The target was a DipZ thioredoxin-like C-terminal domain-containing protein from Chloroflexota, possibly a single domain of it: MIYLEGSWYNGPESLRHGRETQDFEDYMLIRFSALSVNAVIKPDETDPAPYKVLVTLDGEYMTDANKGQDVVIEDDGRSFLVIDEPRLYAIVEAPTFGTYDLKLSSNSDDFDLYAFTFGVYESGI

The starting design was an 87-residue minibinder: DELVKALMEFARKYKMLLVIYIEPVDPKDPNKLYIELFAVKLEKDKDDKGKVKGTAKYKLEKIVDKKDLEENLVDLTKEMKEKVESN

Here is the predicted structure of the unmutated complex.
């Protein structure tokens, strides 16, 4: 199940976050049953400055135990994806199979999302 | 990156999000994988103004060898294109 709140639209090419805000108040919520989650995301080609996506799993910031390879934990404990090129981003690598709520929160109008993969196998796709 | 290219091209052309589930056919045998590929259309939620929800419009599924996973995902994306265009 995929649920979005805030300003989002189907752009000419992708699902796109439609406003710039100071805080990470607009979000995408994904409930999944898997070990891993990856997503194909890119920055806006006309303004390629990197942007961050705030990540929580079941309402908590991610840790070294469950974060994907592309998630960065900042000094204040918040966990982010840094989107700087079009590629597959590794977001979740959970230690146990389960049903989780992944929340991707955006403050950037450059956030373009194309695909998700959910896996119950060794990391990768 | 051939897979990433295929996934992006699909989403760009058909305005649908590809959602892919991958799991072992048998939990004790990691080399045989079951794939579900959904083409999901994102639409405004009539019951909750300002919100969007995804609806799966098309589904493909296949059992593959793990070593061929990426190649099969590219092929399934092409099959999904044909399925969308025939409807």

The site centred on the target strand running from Leu113 to Gly119, which paired with the binder's first strand. The binder's first helix lay against target Val40, Arg87 and Tyr114, near the charged Glu13, Lys42 and Glu45. Its second helix met target Tyr121 and Ile125, and a loop reached the target's N-terminal strand. All structures were computed, and effects on binding were inferred from them without measurement. Each mutant was made from the running best, initially the starting design, and compared with it.

With the binder loop replacement D48E, the target was predicted to be held about equally tightly. Asp48 had only grazed target Tyr3, and the longer glutamate found no steady partner, suggesting that neither acid contributed much. The starting design was kept.

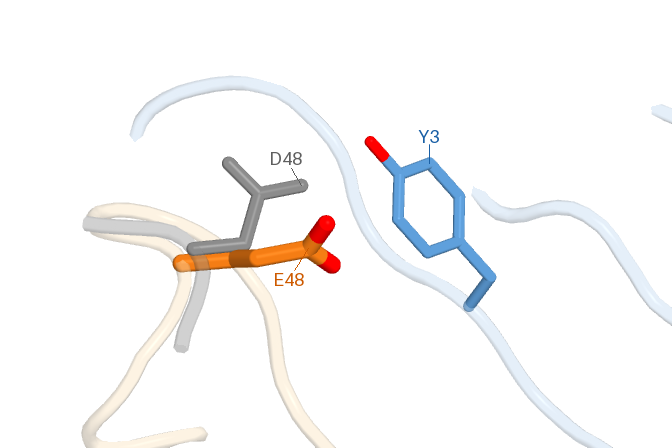
D48E near target Tyr3, with the old side chain in gray, the new one in orange and target residues in blue. Dashes in these pictures mark polar contacts in a single prediction; only those that persist from model to model count as bonds in the text.

The modelled interface after V4Q, L18V and K66R was far less stable. In the first helix, Gln4 added target Leu88 to the existing Arg87 contact. Val18 gained a backbone hydrogen bond to target Tyr114, and Arg66 reached target Tyr121 and Ser123. Binder Arg12 lost its backbone bond to target Glu13, but the contacts did not readily explain so large a decline.

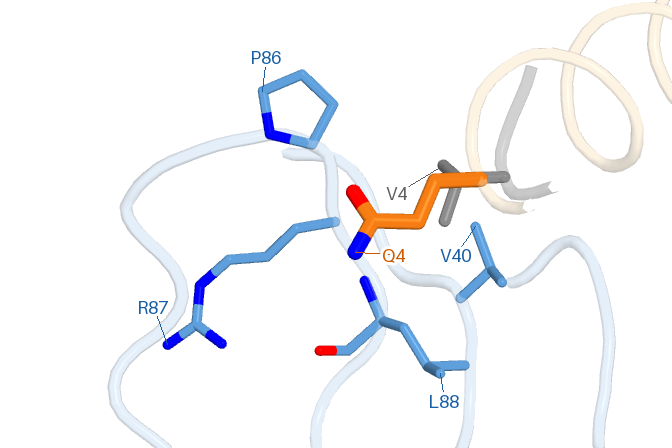
V4Q beside target Val40, Pro86, Arg87 and Leu88.

In the mutant combining L18V, K51G and L69D, the predicted hold on the target was far weaker, and no reliable complex emerged. Binder Lys51 had formed a salt bridge with target Glu5 and a hydrogen bond with Tyr3, which a glycine has no side chain to supply. Leu69 had rested on target Tyr121 and Ile125, a hydrophobic surface likely to disfavor aspartate. The effects could not be separated from that of L18V in the pairing strand.

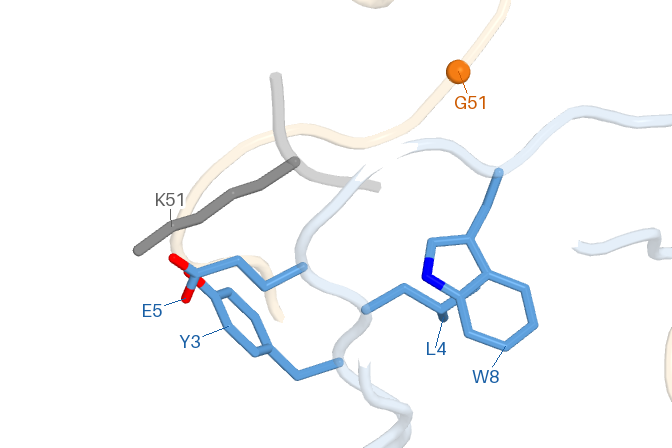
K51G laid onto the earlier design's pose, with target Tyr3, Leu4, Glu5 and Trp8.

Under M8I and R12E, both in the first helix, computed binding was essentially unaffected. Ile8 kept target Val40 and Tyr114 but gave up Lys42 and Pro86. The charge reversal at position 12 exchanged salt bridges with target Glu13 and Glu45 for one with Lys42, so this mixed patch appeared able to offer a partner to either charge. Neither replacement was carried forward.

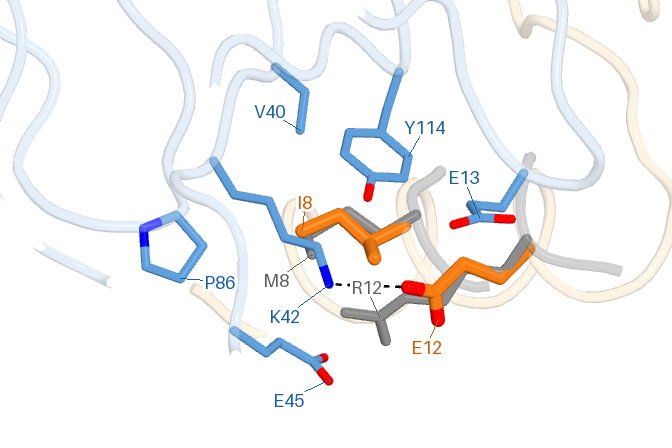
R12E and M8I among target Glu13, Val40, Lys42, Glu45, Pro86 and Tyr114.

When L33R and K51P were made, predicted binding was again about the same. In the second strand, Arg33 traded packing on target Tyr121 for a salt bridge with Glu122. Pro51 still touched target Tyr3 but lost the hydrogen bond and the Glu5 salt bridge. Either these interactions mattered little or the changes offset each other, and the running best stood.

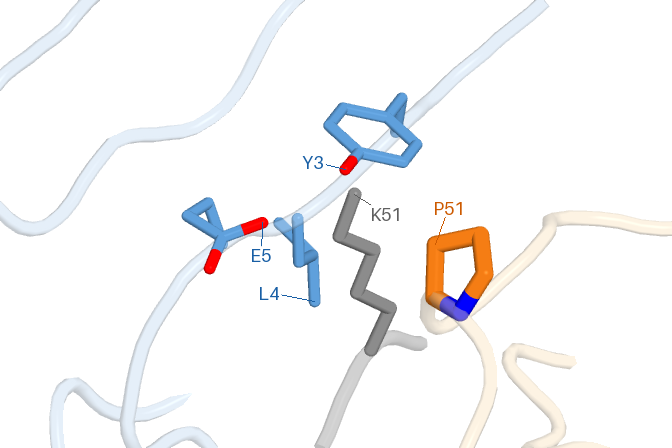
K51P beside target Tyr3, Leu4 and Glu5.

After L17K, the binder was expected to hold the target about as tightly as the running best did. Leu17, at the start of the first strand, had packed on target Leu113 through Phe116. The lysine instead lay along target Glu13, Ser14 and Leu15 and hydrogen-bonded to Asn10 and the Gly11 backbone. These contacts plausibly compensated for the lost packing, but the replacement was not kept.

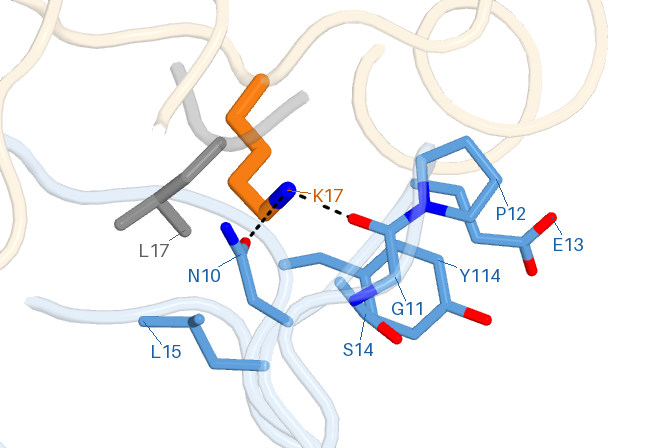
L17K with target Asn10 through Leu15 and Tyr114.

With R12K and L17F, the target was predicted to be held more tightly. Phe17 retained the packing on target Leu113 through Phe116 while also reaching Glu13 and Ser14, and its backbone bonded to Pro12. Lys12 lost the arginine's salt bridges and settled on target Tyr114, while binder Lys15 paired with Glu13. A ring spanning both strand and loop offered a plausible explanation, although neither replacement was tested alone. This mutant became the running best.

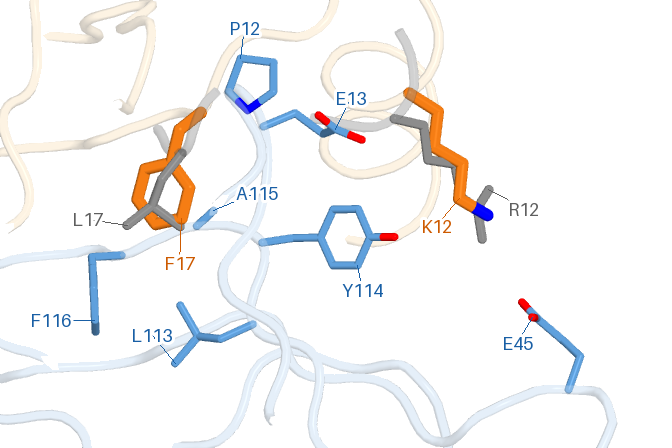
L17F and R12K with target Pro12, Glu13, Glu45 and Leu113 through Phe116.

The interface after I22K was computed to be less stable. Lys22 preserved the strand's backbone bonds to target Phe118 and Val120, but left Tyr121 for Gly119 and Ile125. At the other end of the strand, binder Phe17 lost its contacts with the target loop. The new contacts apparently did not make up for these losses, and a branched hydrophobic side chain seemed better suited to Tyr121.

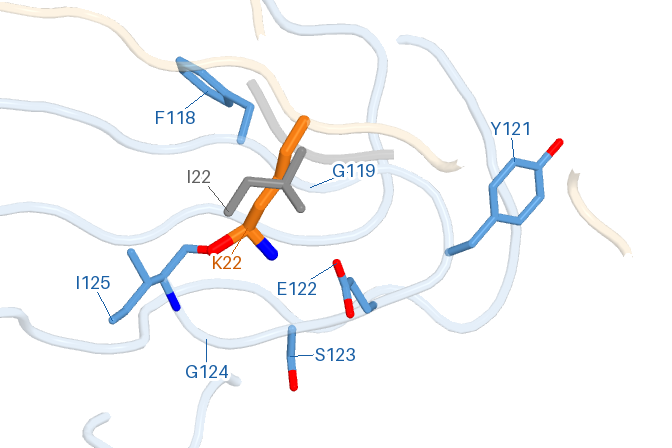
I22K with target Phe118, Gly119 and Tyr121 through Ile125.

In the mutant carrying A11L and E43R, the modelled hold was far weaker. Position 43, in the second strand, only brushed target Asn10 with either side chain. Helix residue Ala11 had touched target Glu13 and Tyr114, whereas leucine kept only Tyr114. Binder Lys12 also lost Tyr114, and Phe17 lost Pro12 and Glu13. The larger leucine may have crowded its neighbors, though an effect of Arg43 could not be excluded.

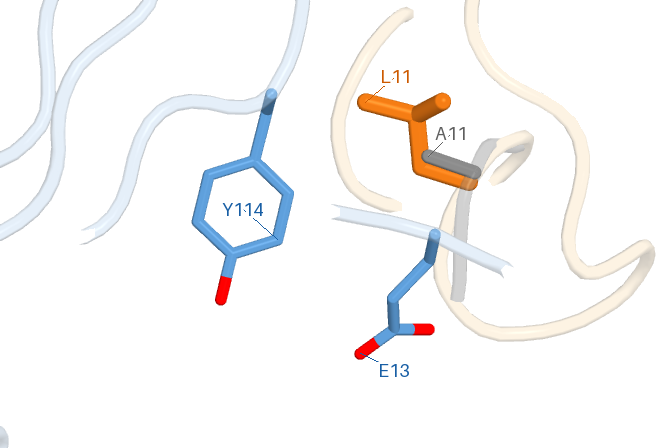
A11L beside target Glu13 and Tyr114.

Under F17Y and L33I, predicted binding was much worse, and the binder shifted on the target. Of the broad surface that Phe17 had covered, Tyr17 retained only target Tyr114, while Ile33 scarcely reached Tyr121. Binder Leu42 also came away from target Pro12. The added hydroxyl may have fitted poorly in the space the ring occupied, but weaker packing at position 33 could also have contributed.

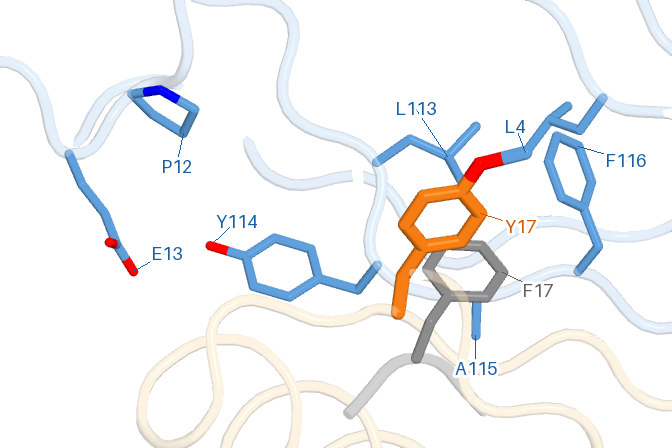
F17Y with target Leu4, Pro12, Glu13 and Leu113 through Phe116.

When M8I was made alone, computed binding improved. Ile8 kept target Val40 and Lys42 and exchanged Pro86 for Tyr114, while binder Val4 took up Pro86. The shorter, branched side chain plausibly seated the helix more snugly, even though binder Lys12 now approached the like-charged target Lys42. The same replacement had brought no gain alongside R12E, so its value seemed to depend on its neighbors. This mutant became the running best.

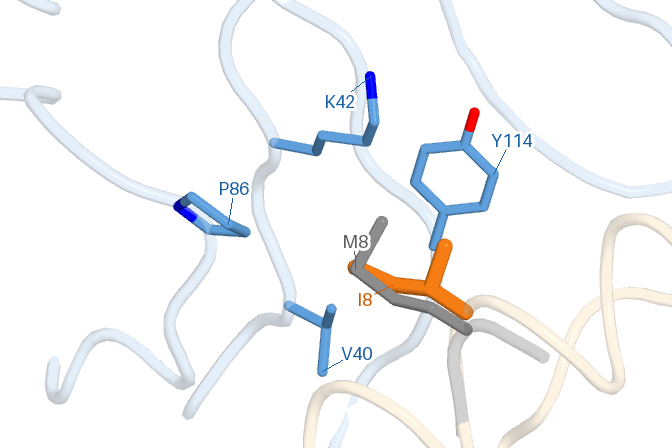
M8I among target Val40, Lys42, Pro86 and Tyr114.

After V4I, Y21D and K44N, the binder was expected to hold on more loosely than the running best did. Ile4 swapped target Pro86 for Val40. In the first strand, Asp21 all but lost the packing that tyrosine had made on target Phe118, and in the loop, Asn44 barely reached Asn10. Putting a small acid in place of a ring beside Phe118 was a likely cost, though it was not isolated.

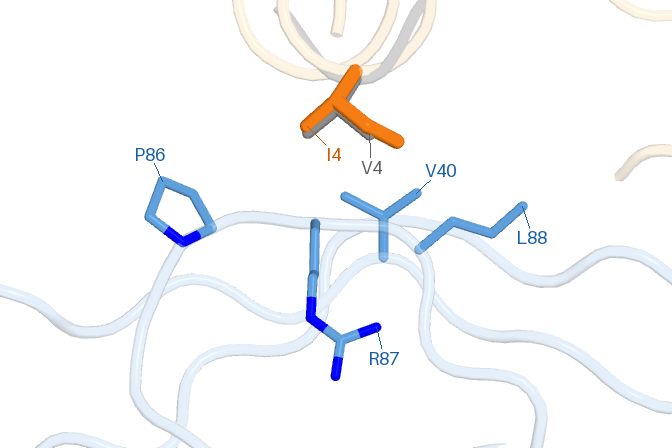
V4I with target Val40, Pro86, Arg87 and Leu88.

With L33F, the target was predicted to be held more weakly. Both side chains packed on target Tyr121, so the contacts did not explain the decline. The rigid ring may simply have fitted this second-strand position less well than leucine.

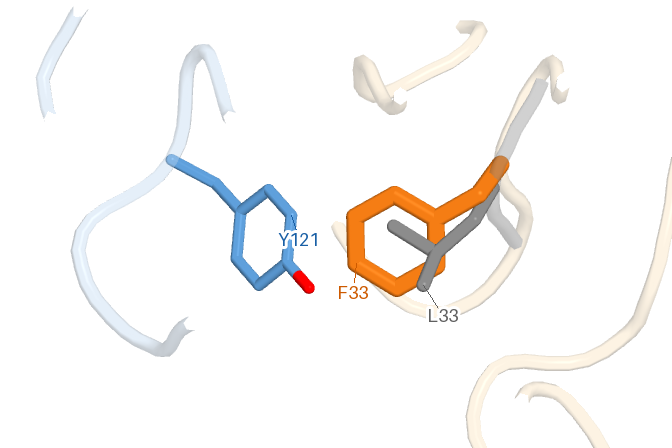
L33F beside target Tyr121.

The modelled interface after I22Y and K44L was less stable. Tyr22 kept the strand pairing, packed on target Phe118 and Gly119 and hydrogen-bonded to Ser36, but left Tyr121. Leu44 still lay on target Asn10 and added a backbone bond to it. The loss of Tyr121 echoed I22K and may have been a shared cause, although K44L could have played a part.

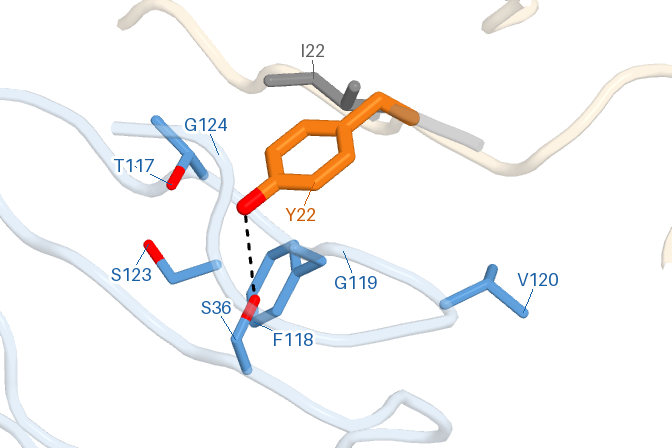
I22Y with target Ser36, Thr117 through Val120, Ser123 and Gly124.

In the mutant combining I22Q, E43Q and L69V, the computed hold was far weaker, and the binder could not be placed with confidence. Glu43 had hardly touched the target, whereas Ile22 and Leu69 had both packed on target Tyr121, with Leu69 also covering Ile125. Making one polar and shortening the other may have undone this hydrophobic cluster.

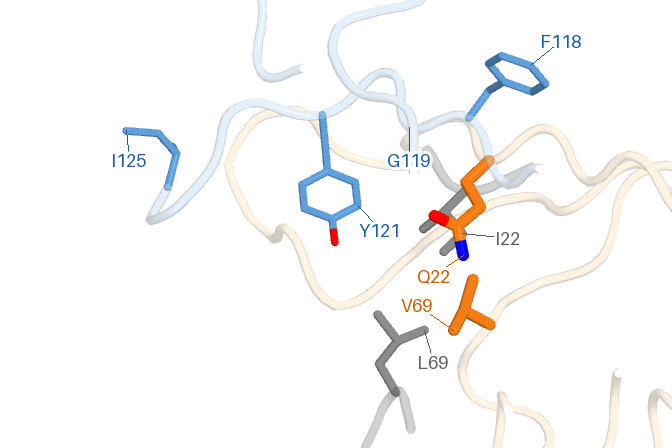
I22Q and L69V with target Phe118, Gly119, Tyr121 and Ile125.

Under L18I, D48G and L73I, predicted binding was better. Ile18 kept the backbone bond to target Phe116 and added packing on Ala115, while Ile73 brought the second helix back onto target Ile125. Gly48 made little contact itself, but nearby binder Lys44 gained packing on target Leu4 and hydrogen bonds to the backbones of Tyr9 and Gly11, perhaps because glycine let the loop rearrange. No single replacement could be credited, and all three entered the running best.

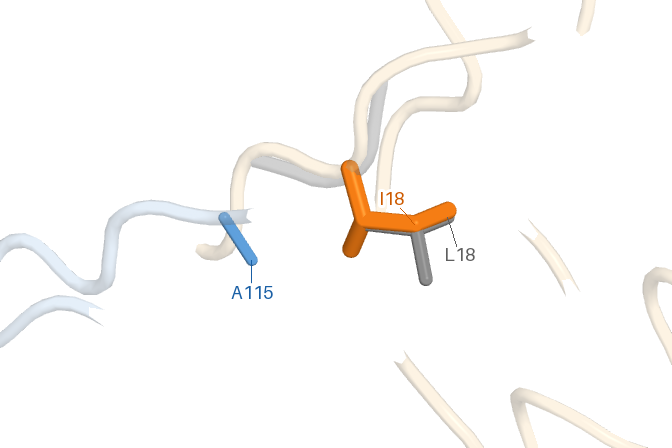
L18I beside target Ala115.

When P24Y, G48Y and V52I were made, computed binding was severely compromised. At the end of the first strand, Tyr24 left target Val120 for Tyr121 and Glu122. Ile52 added target Asn10 to its contacts, but Tyr48 found no steady partner. Binder Ala11 lost target Tyr114, Lys12 lost Glu45, and Phe17 lost Glu13. Removing a proline and a glycine may have altered the backbone enough to disturb these distant contacts, and the mutant was not kept.

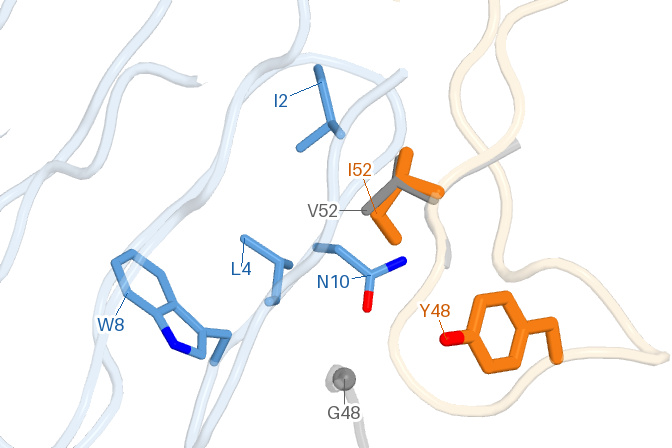
V52I and G48Y with target Ile2, Leu4, Trp8 and Asn10.

The best design overall carried M8I, R12K, L17F, L18I, D48G and L73I, and was predicted to bind far better than the start, with a confidently modelled interface: DELVKALIEFAKKYKMFIVIYIEPVDPKDPNKLYIELFAVKLEKDKDGKGKVKGTAKYKLEKIVDKKDLEENIVDLTKEMKEKVESN

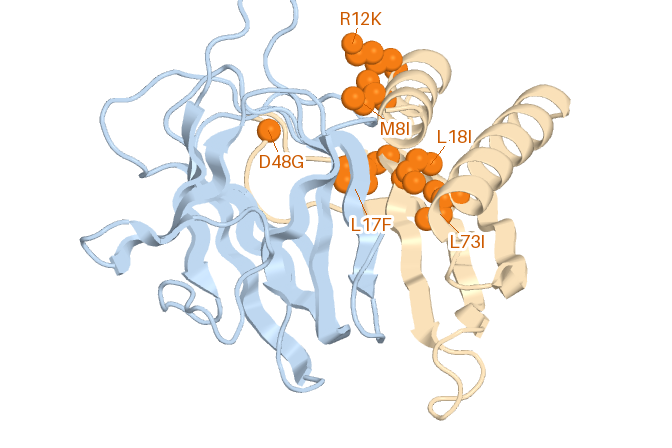
The final complex, with the target in pale blue, the binder in pale orange and the side chains that differ from the start as orange spheres.

The predictions favored a binder that paired its backbone with target Phe116, Phe118 and Val120 through positions 18, 20 and 22, and surrounded this pairing with well-fitted hydrophobic side chains. These included Phe17 between the target strand and the Glu13 loop, Ile18 on Ala115, and Tyr21 on Phe118. Binder Ile22, Leu33, Leu69 and Ile73 covered target Tyr121 and Ile125. In the first helix, the predictions favored compact residues, with Ile8 on target Val40 and Tyr114 and Ala11 beside Tyr114. The best loop held Gly48 and a Lys44 that bonded to the target backbone, while salt bridges from positions 12 and 51 appeared exchangeable.

The clearest replacements to avoid were lysine at 22 and phenylalanine at 33, each predicted to weaken binding on its own. Combined mutants also cautioned, less certainly, against bulk at 11, tyrosine at 17, valine at 18, aspartate at 21, other polar residues at 22, and shorter side chains at 69. Additional hydrogen bonds did not reliably improve predicted binding, particularly where they came at the expense of existing packing.